Mutating a nanobody against a Janibacter DUF2249 protein

The target was a DUF2249 domain-containing protein from Janibacter: MTETNLQMAEDIPALDVRPIPRAIRHATVIGALSAIRPGRSLDLVAPHDPQPLLRQVEGLEPGVWSVEYLVEGPEAWTLRLTRAA

The starting nanobody, numbered sequentially along its chain, was: AVQLQASGGGFVQPGGSLRLSCAASGFTIDGYDMGWFRQAPGKEREFVSAITWVGDRTYYADSVKGRFTISRDNSKNTVYLQMNSLRAEDTATYYCAADRNISPDVDLQEKYKYWGQGTQVTVSS

Computed backbone of the complex, before any changes:
């Protein structure tokens, strides 16, 4: 497809951190979030409610990220993080 | 069962103080945006105050700013509303509310998924 005016669904990238070692998990997510432009989202899949990560993200960029819980466990937690600015 | 139980209302003279409590059961409030709303008879429910899921940001309606203080104690699974310098127009049923999603629309009642039954505050001159 060569034309940019075709109706293409904008894909929301998904990052599953369950296979990522715990020691680098937060840095991996924060790095991925840095690539998300305002108005865009990333779907995060985690083995637990990722509250410590969300607190770190909030501390780095207060008020920038909204979070919608798409799947609330217990086996997997899927959160949609949307960059407001 | 998810429940929010608001308490601490009562009768108070103008200029007095009350402290409302909102105890949660069936979930932990850690990670939830929490809010207080109120409704006087014959009026629409209105925003009073909110505290973010981390507890670092608080929001107040202009009518209560400087007089009311919202706080949270995650170890007691409870949110508080300290109400000082009460006025007759503060008379209402006060409802607490909670939402798992983190979003900037903390002052909109449509944001909140869980609601308490309310506690009556009456400020009588």
């Amino acid at each position: 497809m060569t034309e940019t005016n075709l109706q293409m669904a904008e894909d929301i990238p998904a990052l599953d951190v369950r296979p990522i070692p715990r020691a680098i998990r937060h840095a991996t997510v924060i790095g991925a979030l840095s690539a998300i432009r305002p108005g865009r989202s990333l779907d995060l899949v985690a083995p637990h409610d990722p509250q410590p990560l969300l607190r770190q993200v909030e501390g780095l960029e207060p008020g920038v990220w909204s979070v919608e819980y798409l799947v609330e466990g217990p086996e997997a937690w899927t959160l949609r993080l949307t960059r407001a600015a | 069962a998810v429940q929010l139980q608001a308490s601490g209302g009562g009768f108070v003279q103008p200029g007095g103080s009350l402290r409302l409590s909102c105890a949660a059961s069936g979930f932990t409030i850690d990670g939830y945006d929490m809010g207080w709303f109120r409704q006087a008879p014959g009026k629409e429910r209105e925003f009073v105050s909110a505290i973010t899921w981390v507890g670092d940001r608080t929001y107040y309606a202009d009518s209560v700013k400087g007089r009311f203080t919202i706080s949270r104690d995650n170890s007691k699974n409870t949110v508080y509303l300290q109400m000082n310098s009460l006025r007759a127009e503060d008379t209402a049923t006060y409802y607490c509310a909670a939402d798992r999603n983190i979003s900037p629309d903390v002052d909109l009642q449509e944001k909140y998924k869980y609601w308490g039954q309310g506690t009556q505050v009456t400020v009588s001159s």

All structures and binding outcomes described here were predicted by computation, and none was measured.

Step 1. V54E reduced predicted binding relative to the starting design. The binder's Val54, in CDR2, had lain at the edge of target Arg55 and Glu58, and with glutamate there the model could not place the nanobody reliably. The new acid might have paired with Arg55, but repulsion from Glu58 or the loss of a compact nonpolar side chain probably mattered more.

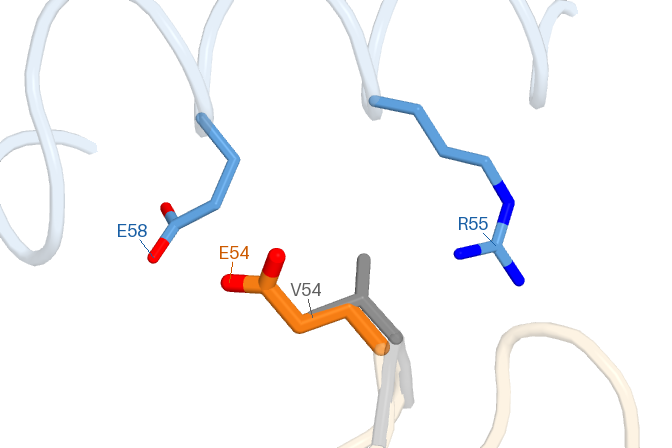
V54E beside target Arg55 and Glu58, with the old side chain in gray, the new one in orange and target residues in blue. Dashes in these pictures mark polar contacts in a single prediction; the discussion ignores those that don't recur across predictions.

Step 2. With T52S, predicted binding was essentially unchanged. Neither threonine nor serine at this CDR2 position made a lasting contact with the target, so removing a methyl group apparently cost little. The starting design remained the running best.

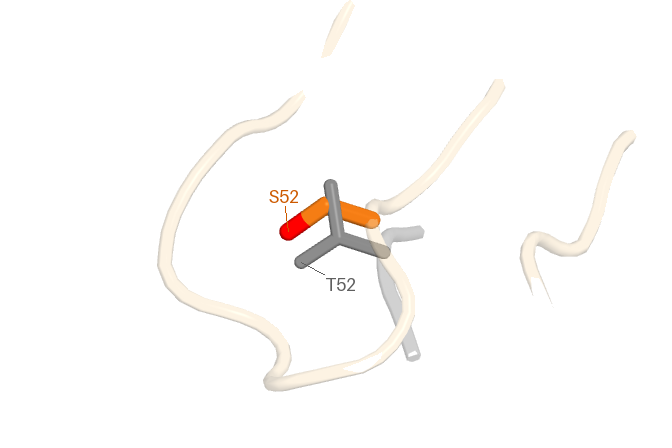
T52S, with no target residue close enough to be drawn.

Step 3. V54H made the nanobody less likely to bind, by the model. Valine's light contact with target Arg55 and Glu58 gave way to an uncertain binding mode. Histidine is mostly neutral, which suggested that size or polarity, and not only negative charge, could cause trouble here.

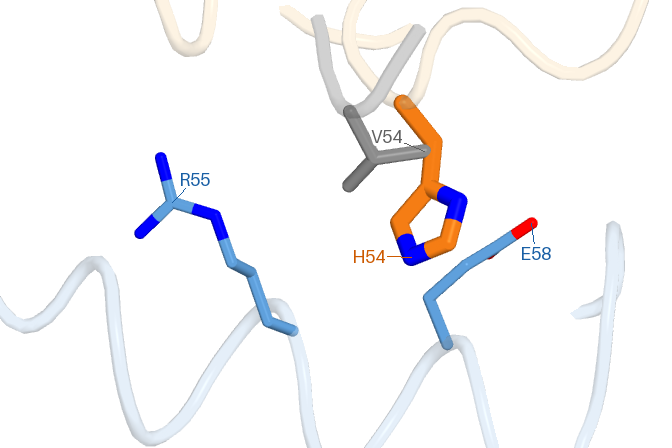
V54H near target Arg55 and Glu58.

Step 4. V54Y was predicted to impair binding. Tyrosine can stack against arginine, but no dependable arrangement with target Arg55 emerged. All three replacements were larger and more polar than valine, so this spot beside the target's helix seemed to suit a small hydrophobic residue. The binder kept Val54.

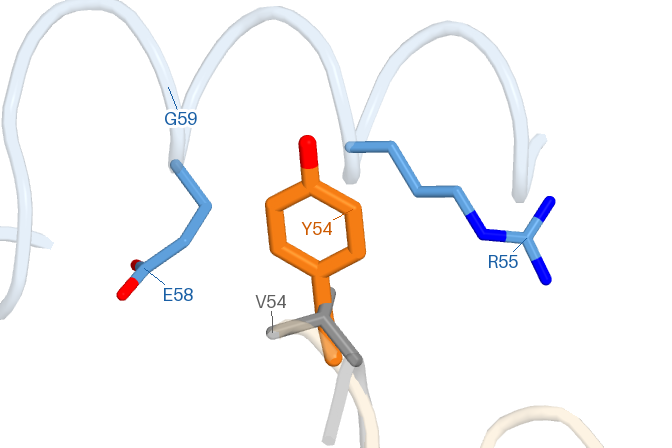
V54Y with target Arg55, Glu58 and Gly59.

Step 5. W53Y/N101Y sharply reduced predicted binding. In the running best, Trp53 of CDR2 rested against Gln51, Leu54, Arg55 and Glu58 on the target's helix, while Asn101 of CDR3 lay against target Glu68 and hydrogen-bonded to the backbone of Tyr69. The variant had no well-defined complex. A smaller ring at 53 may have covered the helix less well, and a large one at 101 may have broken the hydrogen bond, but this step could not separate the two.

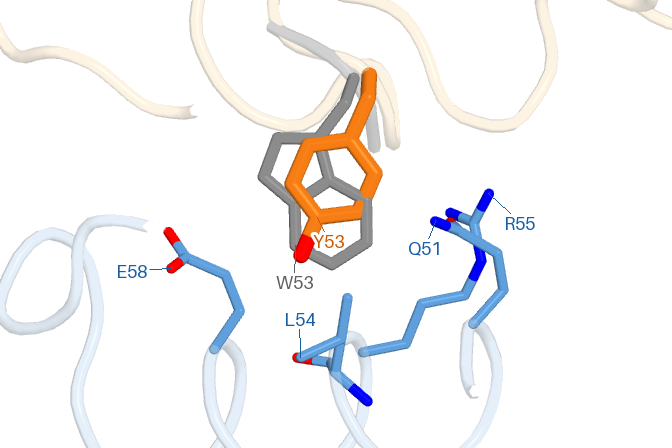
W53Y, laid onto the earlier design's pose, with target Gln51, Leu54, Arg55 and Glu58.

Step 6. N101F was predicted to diminish binding greatly. Phenylalanine has no polar group to replace asparagine's hydrogen bond to the backbone of target Tyr69, and the nanobody's position became uncertain. An exposed backbone group on a strand generally favors a polar partner, and the ring may also have been too bulky.

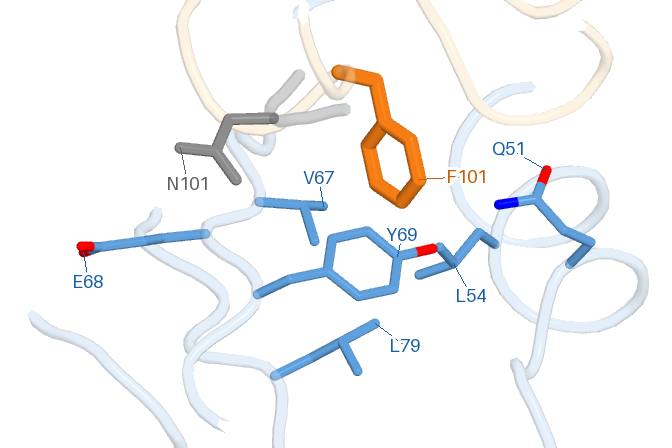
N101F, superimposed on the earlier design's pose, with target residues including Val67, Glu68 and Tyr69.

Step 7. R100F left the design far less likely to bind, according to the model. Arg100, in the binder's CDR3, had formed a salt bridge with target Asp49 and leaned on Tyr69. Phenylalanine could in principle still contact the tyrosine, but it could not pair with the acid, which may explain why no convincing complex was found.

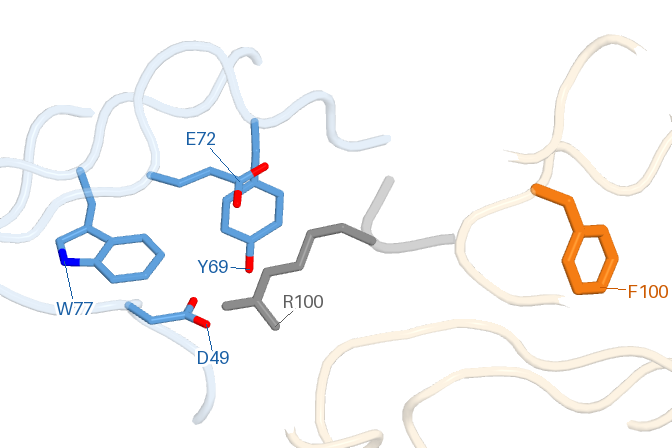
R100F, laid onto the earlier design's pose, among target Asp49, Tyr69, Glu72 and Trp77.

Step 8. After I102N, predicted binding was much reduced. Ile102 of CDR3 had joined target Val67 through a hydrogen bond between their backbones and had also packed against it. Asparagine has the same backbone groups, yet the model no longer settled on a placement. The hydrophobic side chain probably helped hold the loop where that bond could form.

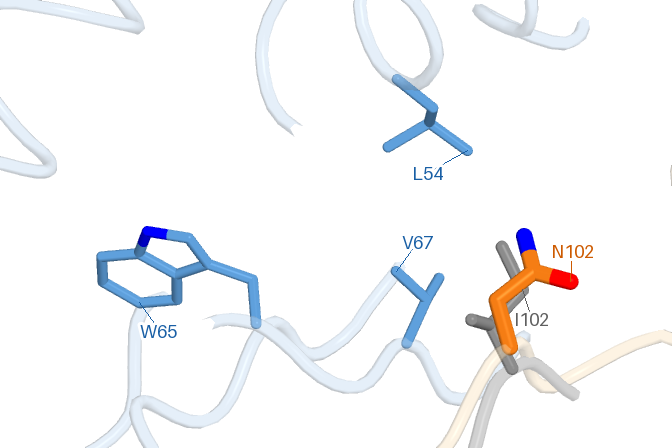
I102N with target Leu54, Trp65 and Val67.

Step 9. R100L was predicted to impair binding severely. Leucine offered nonpolar surface for target Tyr69 but no charge for Asp49, and the complex was poorly defined. Together with step 7, this suggested that hydrophobic contact, whether aromatic or aliphatic, could not stand in for the salt bridge.

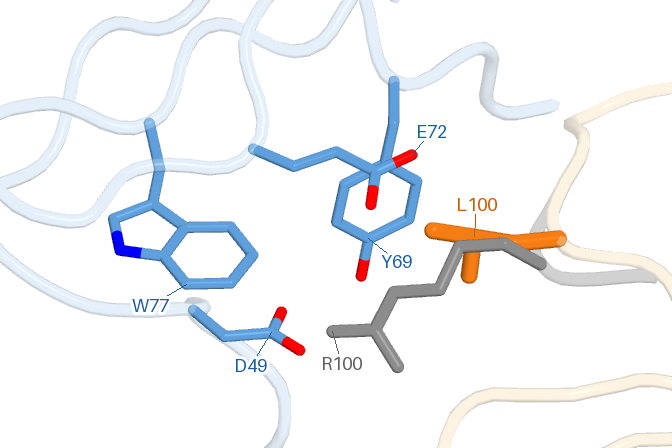
R100L, overlaid on the earlier design's pose, with target Asp49, Tyr69, Glu72 and Trp77.

Step 10. D30R/G31A, both in CDR1, caused a large drop in predicted binding. The binder's Asp30 had formed a salt bridge with target Arg55, and Gly31 had grazed target Gln51 and Arg55. The variant could not be positioned with confidence. Reversing the charge plausibly turned attraction into repulsion, although alanine could also have crowded the interface or strained the loop, and neither mutation was tried alone.

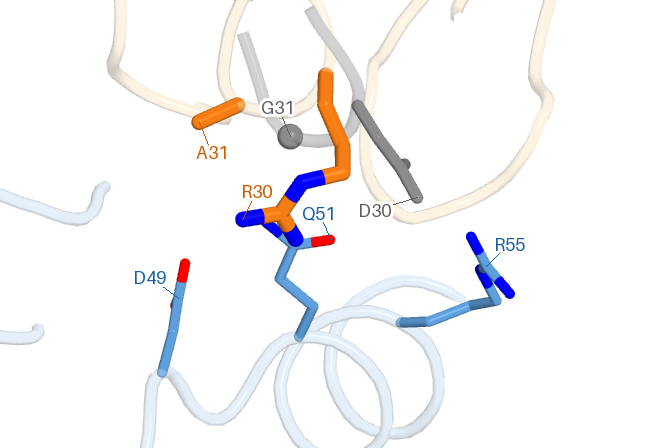
D30R/G31A near target Asp49, Gln51 and Arg55.

Step 11. T52S/P104R improved predicted binding, and both mutations were carried forward in the new running best. Pro104 of CDR3 had only brushed target Ser66, whereas arginine reached a target loop and hydrogen-bonded to the backbone of Gly63. Its long side chain, tipped with hydrogen-bond donors, is well suited to an exposed carbonyl. The binder's Ser52 still had no steady partner and had made little difference in step 2, so P104R was the likely source of the gain.

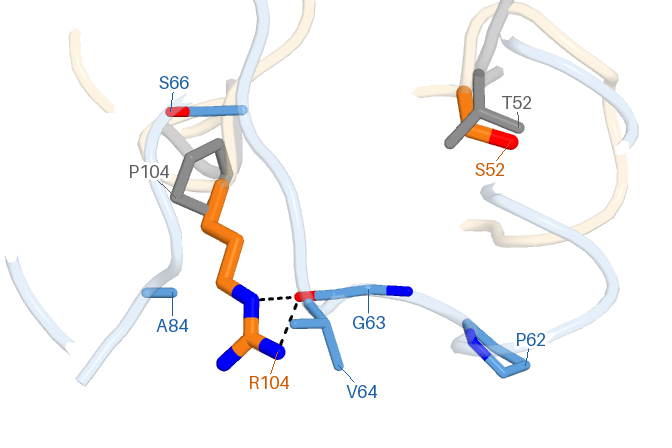
T52S/P104R with target Pro62, Gly63, Val64, Ser66 and Ala84.

Step 12. G31Q greatly reduced predicted binding compared with the new running best. The binder's Gly31 had sat just within reach of target Gln51 and Arg55, and glutamine yielded no reliable complex. There may have been too little room for a side chain, or CDR1 may have needed a backbone shape that glycine adopts most easily.

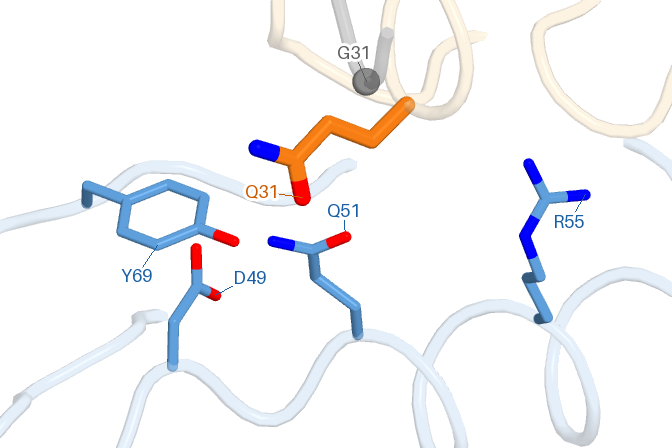
G31Q beside target Asp49, Gln51, Arg55 and Tyr69.

Step 13. D30N/R100Q made binding far less likely, by the model. Neutral amides replaced the binder's charged partners for target Arg55 and Asp49, and the nanobody lost its clear placement. Amides can still form hydrogen bonds, so the result hinted that charge mattered, without showing how much each position contributed.

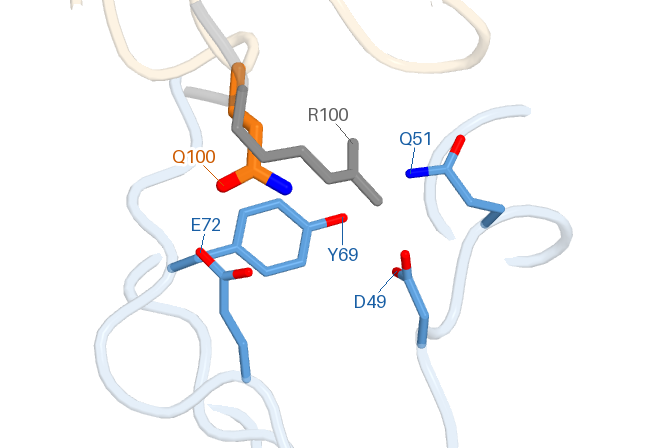
R100Q, laid onto the earlier design's pose, with target Asp49, Gln51, Tyr69 and Glu72.

Step 14. R100K left predicted binding about the same. Lysine preserved both the salt bridge with target Asp49 and the contact with Tyr69. Set beside the phenylalanine and leucine variants, this pointed to a positive charge on a long side chain as the important feature. With no clear gain, the running best retained Arg100.

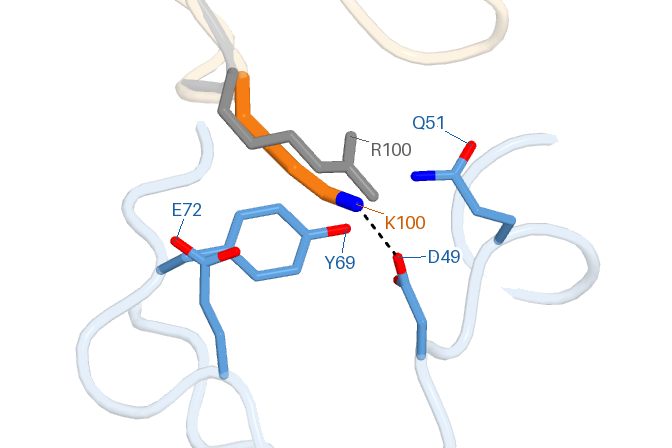
R100K with target Asp49, Gln51, Tyr69 and Glu72.

Step 15. N101F/I102F was predicted to diminish binding sharply. The two original CDR3 residues had followed the target strand from Val67 to Tyr69, each hydrogen-bonding to its backbone, and with two rings in their place no trustworthy arrangement remained. N101F had been very damaging alone in step 6, so the effect of I102F could not be judged.

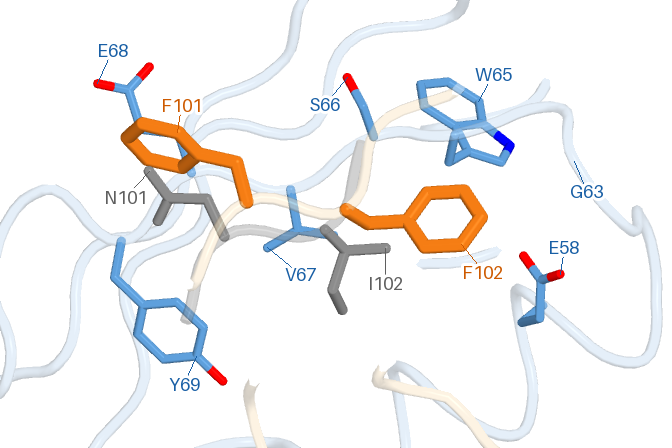
N101F/I102F with target residues including Trp65, Ser66, Val67, Glu68 and Tyr69.

Step 16. With S103E, predicted binding fell steeply. Ser103 of CDR3 had made only a glancing contact with target Ser66, too little to explain why the variant lacked a defined binding mode. Repulsion from nearby target Glu68 was one possibility, and distortion of the loop was another.

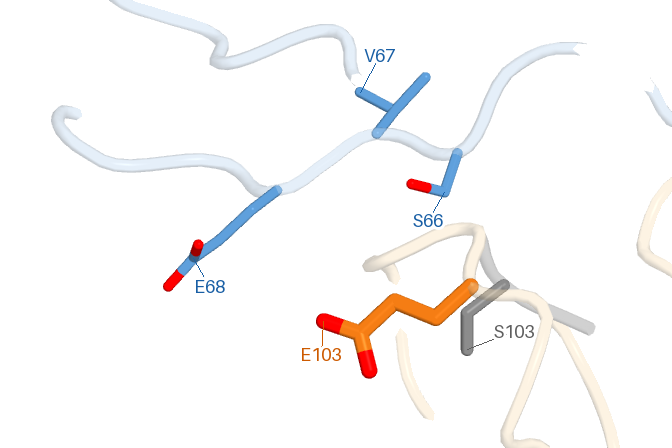
S103E near target Ser66, Val67 and Glu68.

Step 17. N101Y was predicted to impair binding heavily. The model found no secure placement to replace the one in which asparagine touched target Glu68 and bonded to the backbone of Tyr69. Tyrosine has a hydroxyl, but it probably sat too far out to take over that bond. Both aromatic replacements thus argued for a short polar residue here.

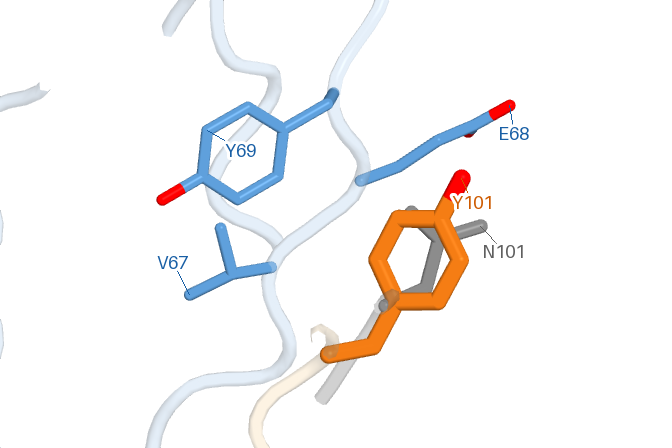
N101Y beside target Val67, Glu68 and Tyr69.

Step 18. D56G was predicted to boost binding and was added to the running best. Asp56 of CDR2 had sat close to target Glu58, placing two negative charges together, while glycine made no steady contact at all. Nearby, the binder's Asp30 gained a hydrogen bond to target Arg55 involving the backbone, Val54 settled against target Leu54, and Trp53 regained contact with target Gln51 while losing it with Glu58. Relief of repulsion was the simplest explanation, though glycine's flexibility may also have helped CDR2 adjust.

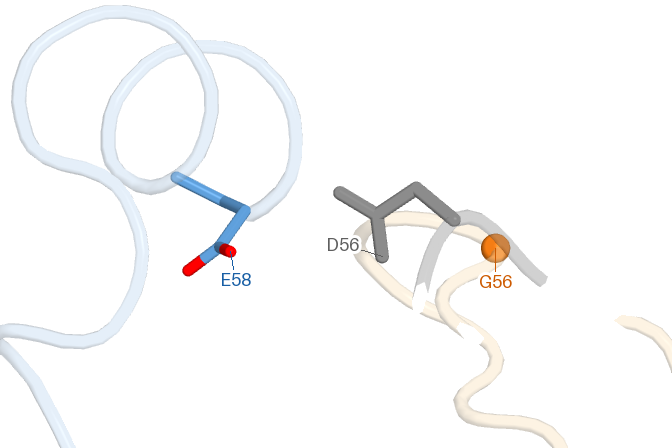
D56G next to target Glu58.

The best design overall carried T52S/D56G/P104R, and its sequence was: AVQLQASGGGFVQPGGSLRLSCAASGFTIDGYDMGWFRQAPGKEREFVSAISWVGGRTYYADSVKGRFTISRDNSKNTVYLQMNSLRAEDTATYYCAADRNISRDVDLQEKYKYWGQGTQVTVSS

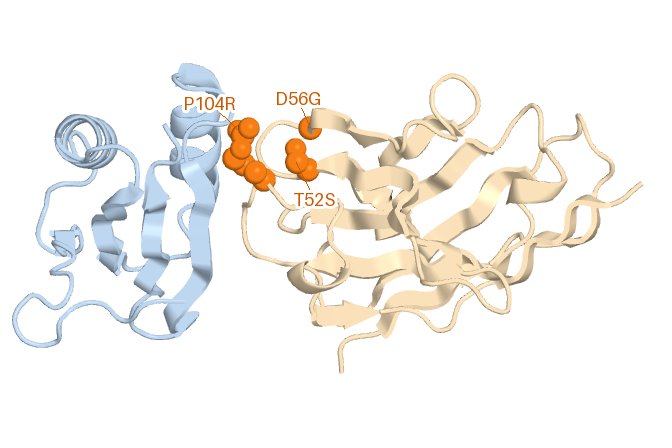
The whole final complex, with the target in pale blue, the binder in pale orange and the side chains that differ from the start as orange spheres.

Its predicted binding was greatly improved over the start, although the modelled interface was only moderately confident.

Along the target's helix, the predictions favored an acid at binder position 30 to pair with Arg55, a broad aromatic at 53 to cover Gln51, Leu54 and Arg55, and a compact hydrophobic residue at 54. The case for the binder's Asp30 and Trp53 rested mainly on their contacts, since they were changed only in double mutants. Glycine was preferred to glutamine at 31 and to aspartate at 56, and in the final model the binder's Arg57 formed a salt bridge with target Glu58.

Along the target's strand and nearby loops, the predictions favored a long, positively charged side chain at binder position 100. Arginine or lysine served, and the final arginine paired with target Asp49 and Glu72 while resting on Tyr69. Position 101 did best with a short polar residue that could bond to the backbone of target Tyr69, and 102 with a hydrophobic one against target Leu54 and Val67, its backbone paired with that of Val67. Arginine at 104 extended the interface to target Gly63 and Ala84.

The predictions disfavored acids at binder positions 54, 56 and 103, all near target glutamates, as well as rings at 54 or 101, an uncharged residue at 100 and asparagine at 102. Overall, they favored preserving the central salt bridges and backbone hydrogen bonds while removing a like-charge pairing and adding a contact at the edge of the site.